Reading the interface of a minibinder against a YecA family protein

The surface this binder covers is mostly helical, with a patch of hydrophobic side chains bordered by charged ones, most of them acidic. It belongs to a YecA family protein from Xanthomonadaceae, and our sequence may be one domain of that protein. Every structure and every effect on binding here comes from computational prediction, and none has been measured.

The target sequence is: MADPLPDAPTLQAELDQLGLATSPWELQGALIGWIAGGGDADGGWLGKVMADPALPALKDGSAIDRLGRGTQARMEDNDFELALLLPGDDTTLQARSAALFDWCRHFLGAFGLAAGAKPPLSEEGEEALQDLARLATATAEPEGDEDDETALTEIEEFVRVAALLLHGDVAIARRRRQLH

The starting binder, 94 residues long, is: MELLIAMREVRERLVERLREAGLDVEDLDGRAYVLYIRKTMRLAEEALERYPDLDREDPEEVRRKVREALETEEFRRELEEARRELERLARRGR

Structure prediction before any mutation:
Amino acid sequence: MADPLPDAPTLQAELDQLGLATSPWELQGALIGWIAGGGDADGGWLGKVMADPALPALKDGSAIDRLGRGTQARMEDNDFELALLLPGDDTTLQARSAALFDWCRHFLGAFGLAAGAKPPLSEEGEEALQDLARLATATAEPEGDEDDETALTEIEEFVRVAALLLHGDVAIARRRRQLH
Amino acid sequence: MELLIAMREVRERLVERLREAGLDVEDLDGRAYVLYIRKTMRLAEEALERYPDLDREDPEEVRRKVREALETEEFRRELEEARRELERLARRGR
């Protein structure tokens, strides 16, 4: 059994110690985008996705290091169930929706950084990327109607599946380049 | 992923119906676009549920079976209901 991934309070504490004004959901979105785009969860990924080259390399075994390595290993396993790291039921629906849209925005930034301008994606992958971009734009107005609880759950599932598809598309393209 | 393959098949049909009603998916606001993703995904899941023995590793079989489901009267009715709901939401957002 793989070690459990760090929880949001543990990650927040390390982000605070590093002086970053980043939430755990923004962090996970960037991490998963980085991995899906072909990046490695090495000791330097945080500085790359935060565009902060002054950030030190991650300490081996820190919570953020374990999140990165554990997430990458899980994403490389085809049977993996990836759970999005989002605020719990003790927060408002609006806060959870905003976090999901922030997750999408940070995913896209890191994905583009790792994958480059025009990764060769499947038709489904191109549509999924467009959908994520539209969701990321929605974070500017995180107002939802009163019936958005079911909508949030369904969009979370879509985002998870979309991220894994994009990871698979990029992995296939990388294998083809390595064979040539 | 069979879900995203199925969603593409649903999307083609829903986009056409919306266009016939005078709506371009690219012009939907955020709330309407979220509903559009939701309806597309839900219909895709329903189409896949008709074929529990489907070979998920064969994309052409997934596409063929989903196309078959979407041409039934049941799914044509559901596509039209989704189109109407999206049209109502898109008009209220204007």
């Amino acid at each position: 059994m793989a070690d459990p991934l760090p929880d949001a309070p543990t990650l927040q504490a390390e982000l605070d110690q590093l002086g970053l004004a980043t939430s755990p959901w923004e962090l996970q979105g960037a991490l998963i985008g980085w991995i899906a785009g072909g990046g490695d969860a090495d000791g330097g990924w945080l500085g790359k996705v935060m565009a902060d080259p002054a950030l030190p390399a991650l300490k081996d075994g820190s919570a953020i290091d374990r999140l990165g390595r554990g997430t990458q290993a899980r994403m490389e396993d085809n049977d993996f169930e990836l759970a999005l790291l989002l605020p719990g039921d003790d927060t408002t629906l609006q806060a959870r929706s905003a976090a999901l849209f922030d997750w999408c925005r940070h995913f896209l930034g890191a994905f583009g950084l790792a994958a480059g301008a025009k990764p060769p994606l499947s038709e489904e992958g191109e549509e999924a990327l467009q959908d994520l971009a539209r969701l990321a734009t929605a974070t500017a107005e995180p107002e939802g109607d009163e019936d958005d609880e079911t909508a949030l759950t369904e969009i979370e599932e879509f985002v998870r599946v979309a991220a894994l598809l994009l990871h698979g598309d990029v992995a296939i393209a990388r294998r083809r380049r390595q064979l040539h | 992923m069979e879900l995203l393959i199925a969603m593409r098949e649903v999307r083609e049909r829903l986009v056409e119906r919306l266009r016939e009603a005078g709506l371009d998916v690219e012009d939907l606001d955020g709330r309407a676009y979220v509903l559009y993703i939701r309806k597309t995904m839900r219909l895709a899941e329903e189409a896949l549920e008709r074929y529990p023995d489907l070979d998920r590793e064969d994309p052409e079989e997934v596409r063929r079976k989903v196309r078959e489901a979407l041409e039934t009267e049941e799914f044509r009715r559901e596509l039209e209901e989704a189109r109407r709901e999206l049209e109502r939401l898109a008009r209220r957002g204007r």

On the target, Leu135, Ile155, Phe158, Val161 and Leu165 supply the hydrophobic surface, while Glu123, Glu124, Glu127, Asp131, Arg134 and Glu154 supply the charges. The binder meets them mainly with its first two helices and the loop between. Each mutant is built on the current lead, the best design so far, and compared with it. Mutations always refer to the binder.

We begin with R8M+L28F+R31M. What this combination does, basically, is reduce predicted binding. Arg8, in the binder's first helix, forms salt bridges with the target's Glu123 and Glu127. Methionine still rests against Glu123 and Glu124 but has no charge to pair. In the loop, position 28 loses its backbone hydrogen bond to the target's Arg134, while Met31 gains a contact with the target's Asp148. The lost salt bridges are a plausible cause, although three simultaneous changes prevent a firm assignment.

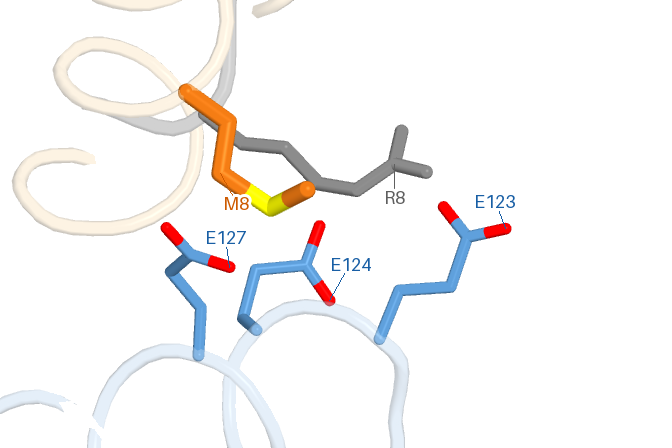
R8M is shown beside Glu123, Glu124 and Glu127, with the old side chain in gray, the new one in orange and target residues in blue. Only one of the repeated predictions is pictured each time, with dashes for its possible hydrogen bonds; the discussion ignores those that don't recur across predictions.

With M1S+R31N installed, the design is predicted to be a far superior binder. Met1 lies against the target's Leu164, whereas the smaller serine only grazes Val161 and Leu165. Arg31, in the second helix, has no steady partner, but asparagine packs against the target's loop residue Glu141 and hydrogen bonds to it. That bond is an attractive explanation, though neither mutation is tested alone. Both are carried forward in the new lead.

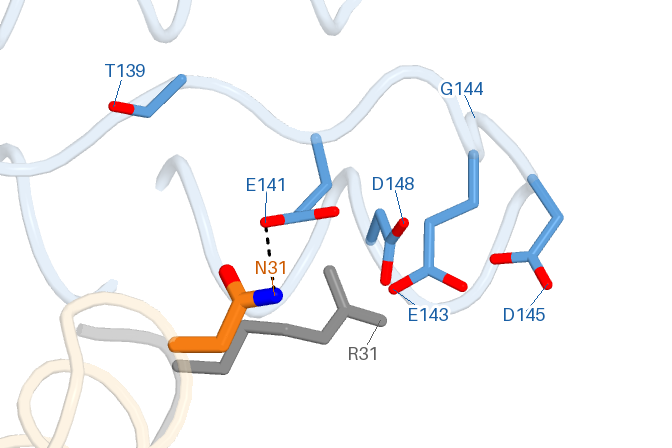
R31N is shown with the target's Glu141 and nearby residues, including Thr139, Asp145 and Asp148.

In silico, the affinity of R11V+M41L declines sharply relative to the current lead. The binder's Arg11 bridges the target's Glu127 and Asp131, and Met41 lies against Glu154 and Phe158. Valine cannot make salt bridges, and branched leucine may fit less easily than flexible methionine. The mutant cannot be placed reliably on the target, so we have no new contacts to tell us which change matters more.

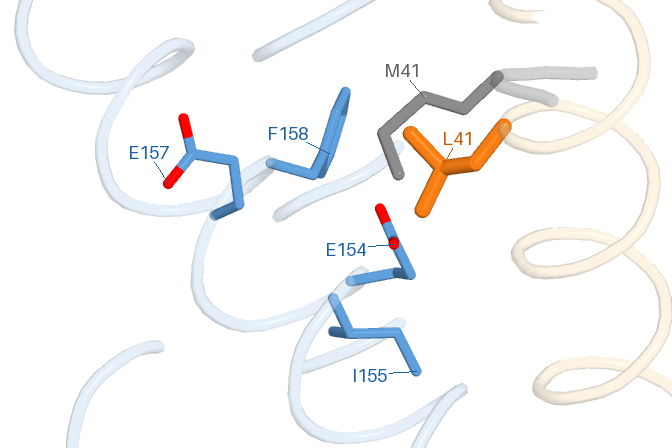
M41L is shown near the target's Glu154, Ile155, Glu157 and Phe158.

Introduced alone, L28F is a predicted improvement for binding. Position 28 keeps its backbone hydrogen bond to the target's Arg134, and the backbone of the binder's Val25 now forms one too. Since these bonds use the main chain, the ring may help indirectly, by settling the loop. This also suggests that the first mutant suffered from its other mutations, although its background differs. Phe28 joins the lead.

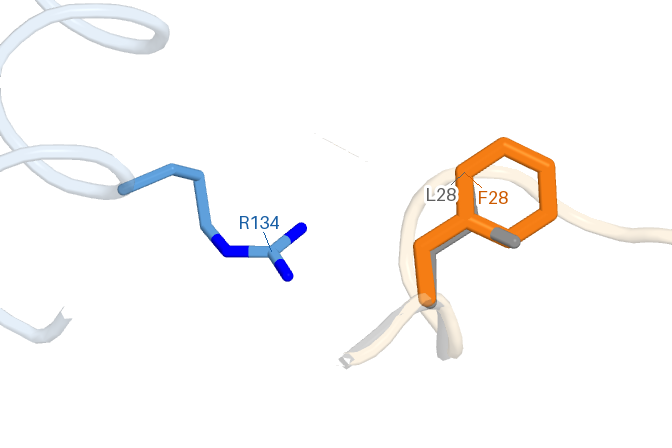
L28F is shown with the target's Arg134.

Relative to the current lead, I37Y seems to strongly disfavor complex formation in the model. Ile37, in the binder's second helix, nestles among the target's Asp131, Leu135, Ile155 and Phe158. With tyrosine there, no dependable binding arrangement emerges. A long ring with a polar tip is probably too much for a largely hydrophobic space that isoleucine already fills.

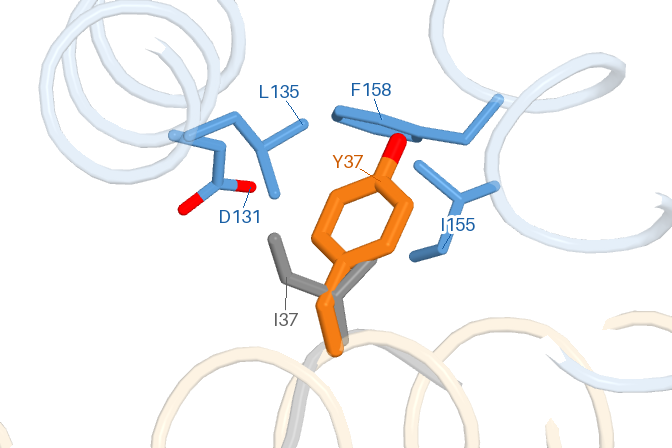
I37Y, laid onto the earlier design's pose, is shown among the target's Asp131, Leu135, Ile155 and Phe158.

What Y33V does is greatly reduce predicted binding. The binder's Tyr33 hydrogen bonds to the target's Asp131 and packs against both Asp131 and Arg134. Valine has neither the hydroxyl nor the reach, and the position of the binder becomes uncertain. Tyrosine appears to do two jobs here, offering a polar group to the carboxylate and a flat face to the arginine.

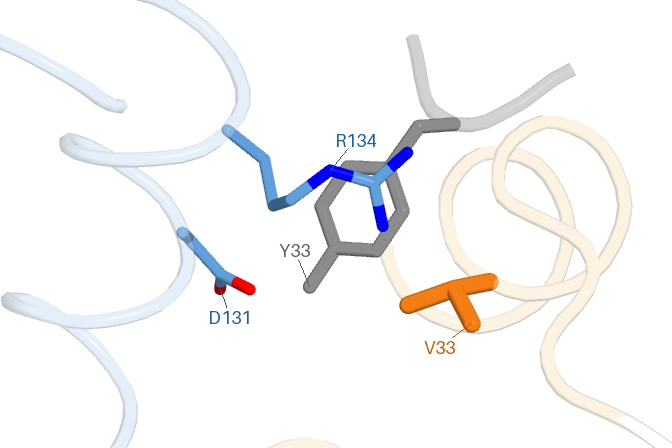
Y33V, laid onto the earlier design's pose, is shown with the target's Asp131 and Arg134.

With L3F installed, we expect a far inferior binder. In the lead, Leu3 of the first helix packs against the target's Val161, which phenylalanine hardly reaches. Other contacts disappear as well: the binder's Leu4 leaves Phe158, Arg11 loses its salt bridge to Glu127, and Arg38 leaves Ile155. The bulkier ring may shift how the helices sit, which would show how a change at the edge can disturb the center.

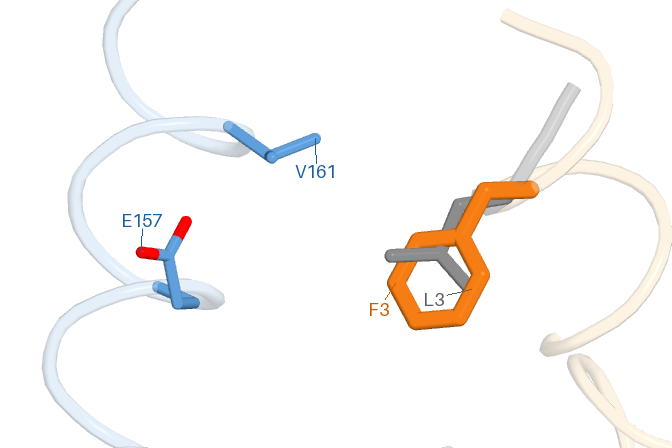
L3F is shown near the target's Glu157 and Val161.

The computed affinity of M41Y is on par with that of the current lead. Tyrosine keeps methionine's contacts with the target's Glu154 and Phe158 and adds Glu157, while the binder's Glu45 is no longer close to the like charge of Glu157. These look like gains, and the contacts do not explain why they bring no benefit. Position 41 evidently has room for a ring, but the lead keeps methionine.

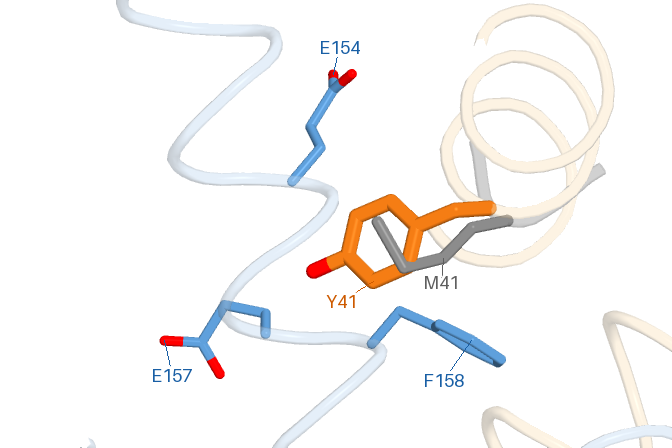
M41Y is shown with the target's Glu154, Glu157 and Phe158.

Introduced into this binder, Y33L is a large predicted setback. Leucine is longer than valine, yet it too leaves the model without a trustworthy complex. It cannot reproduce the hydrogen bond from Tyr33 to the target's Asp131 or lay a ring against Arg134, so hydrophobic bulk alone appears insufficient.

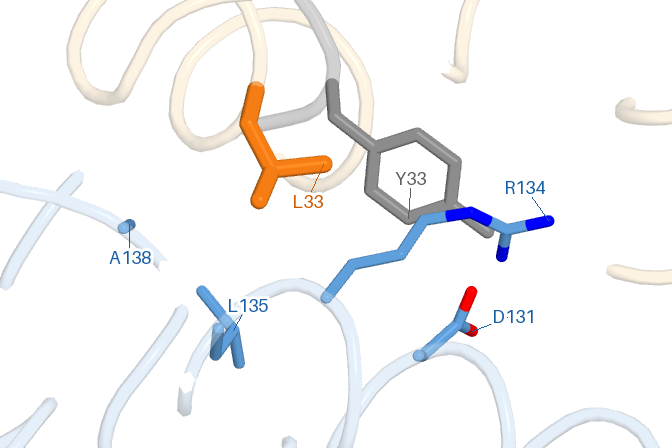
Y33L is shown with the target's Asp131, Arg134, Leu135 and Ala138.

Relative to the current lead, L4V+E26I is predicted to disfavor complex formation heavily. The binder's Leu4 reaches the target's Glu124, Phe158, Val161 and Leu165, while Glu26, in the loop, only brushes Arg134. The mutant finds no well-defined placement. Valine is shorter and less suited to a helix, making it the likelier culprit, but an effect of Ile26 on the loop cannot be excluded.

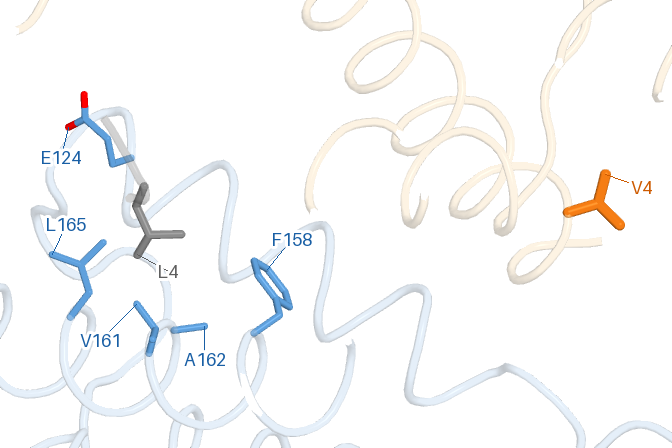
L4V, laid onto the earlier design's pose, is shown facing the target's Glu124, Phe158, Val161, Ala162 and Leu165.

What V25L does, basically, is leave predicted binding as it was. This loop residue hydrogen bonds to the target's Arg134 through its backbone, and leucine does the same. A main-chain contact can be indifferent to a conservative side-chain swap. The lead keeps valine.

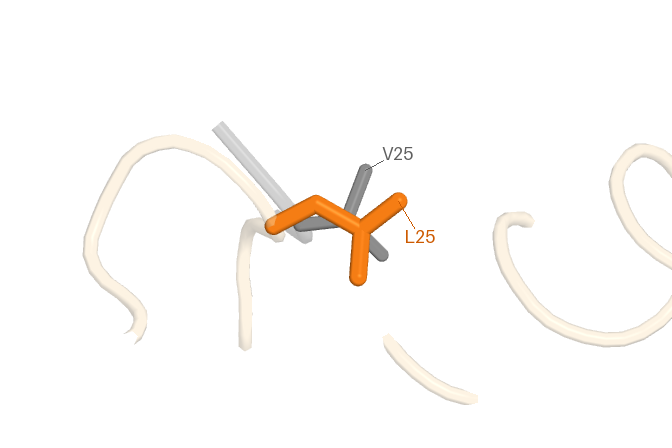
V25L is shown with no target residue close enough to be drawn.

With L4E+D29V+V34I installed, the design is expected to be a much poorer binder. Glutamate brings a negative charge to the hydrophobic site of Leu4, next to the target's own Glu124. The binder's Asp29 makes only glancing contact with Arg134, and Val34 rests on Ile155. No convincing complex is found, so the new contacts are unknown, but burying a charge beside a like charge is the most obvious liability.

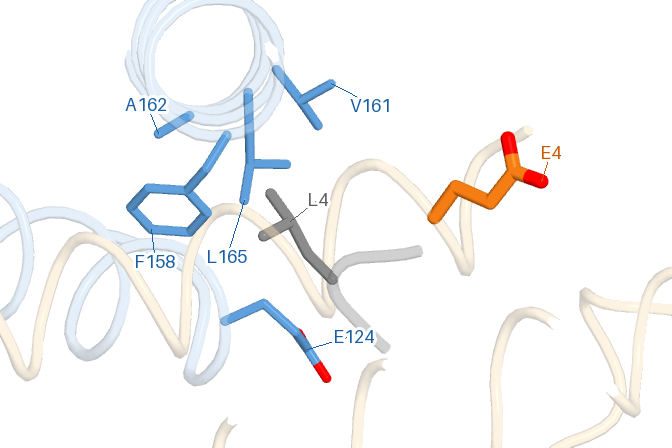
L4E, laid onto the earlier design's pose, is shown facing the target's Glu124, Phe158, Val161, Ala162 and Leu165.

In silico, the affinity of L4M+V34I+R42H improves over the current lead. Met4 keeps the contacts of leucine and also reaches the target's Ala128 and Ala162. Ile34 stays on Ile155 and adds Phe101. His42 replaces the arginine's salt bridge to Glu154 with a hydrogen bond and packing, and the binder's Glu45 is no longer near Glu157. Fuller hydrophobic packing is a reasonable explanation, though the credit belongs to the set. The result also makes V34I an unlikely sole cause of the previous loss. All three mutations enter the lead.

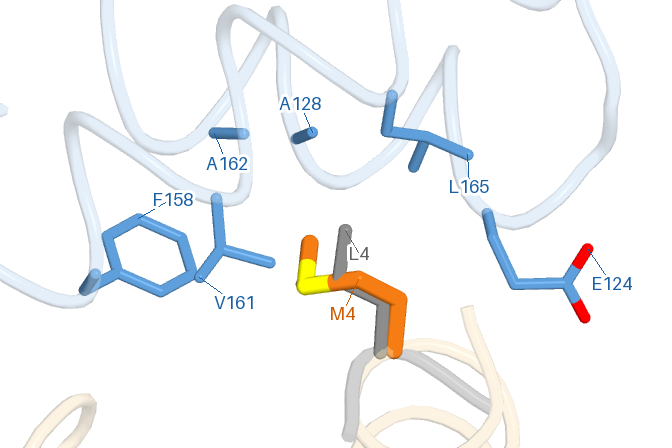
L4M is shown among the target's Glu124, Ala128, Phe158, Val161, Ala162 and Leu165.

Introduced together, E26Q+Y33S+R92N are a major setback for predicted binding, and the binder's placement is unresolved. Glu26 is marginal to the interface, and Arg92, in the fourth helix, has no lasting contact with the target. Suspicion therefore falls on the loss of Tyr33, as with valine and leucine. Serine has a hydroxyl, but probably holds it too close to the backbone to reach the target's Asp131.

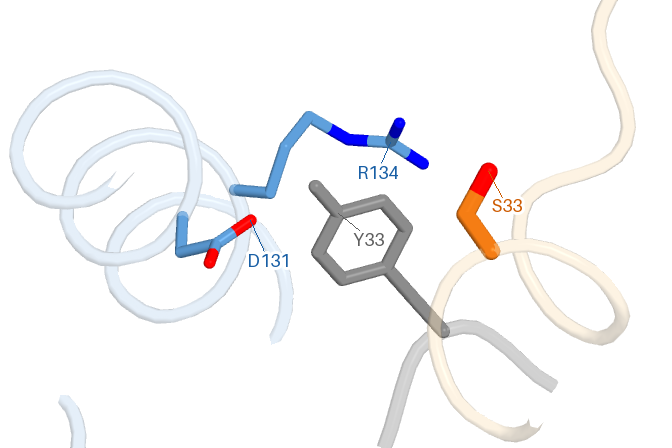
Y33S, laid onto the earlier design's pose, is shown with the target's Asp131 and Arg134.

Relative to the current lead, I5H+R38E seems to disfavor the modelled complex severely. The binder's Ile5 packs against the target's Glu124, while Arg38 lies along Ala151 and Ile155 and forms a salt bridge with Glu154. The mutant has no credible docked arrangement. Reversing the charge at position 38 would turn attraction into repulsion, though histidine at position 5 may also contribute.

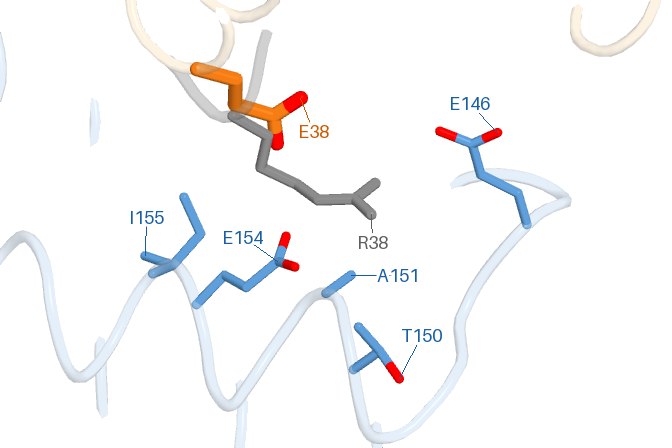
R38E, laid onto the earlier design's pose, is shown near the target's Glu146, Thr150, Ala151, Glu154 and Ile155.

The best design overall carries M1S+L4M+L28F+R31N+V34I+R42H. It is predicted to bind far better than the start, with a confidently modelled interface, although the hydrogen bond from Asn31 is not among its steady contacts.

Its sequence is: SELMIAMREVRERLVERLREAGLDVEDFDGNAYILYIRKTMHLAEEALERYPDLDREDPEEVRRKVREALETEEFRRELEEARRELERLARRGR

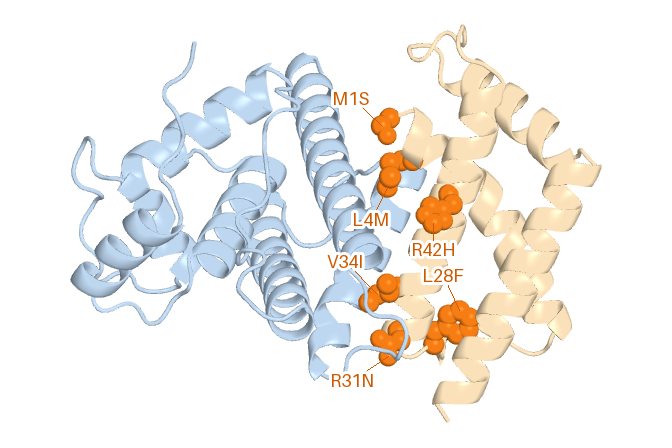
The final complex is shown with the target in pale blue, the binder in pale orange and side chains that differ from the start as orange spheres.

For this target, the predictions favor closely fitted hydrophobic side chains over the surface around Phe158: methionine or leucine at binder position 4, leucine at 3, isoleucine at 37, isoleucine or valine at 34, and methionine or tyrosine at 41. They favor tyrosine at 33, facing the target's Asp131 and Arg134, and phenylalanine at 28, in a loop whose backbone meets Arg134. Along the acidic border, they support keeping the binder's arginines at 8, 11 and 38, with asparagine at 31 and histidine at 42, though these were only changed in combination. They argue against large rings at 3 or 37, replacing Tyr33, a short or charged residue at 4, and acidic side chains facing the target's glutamates.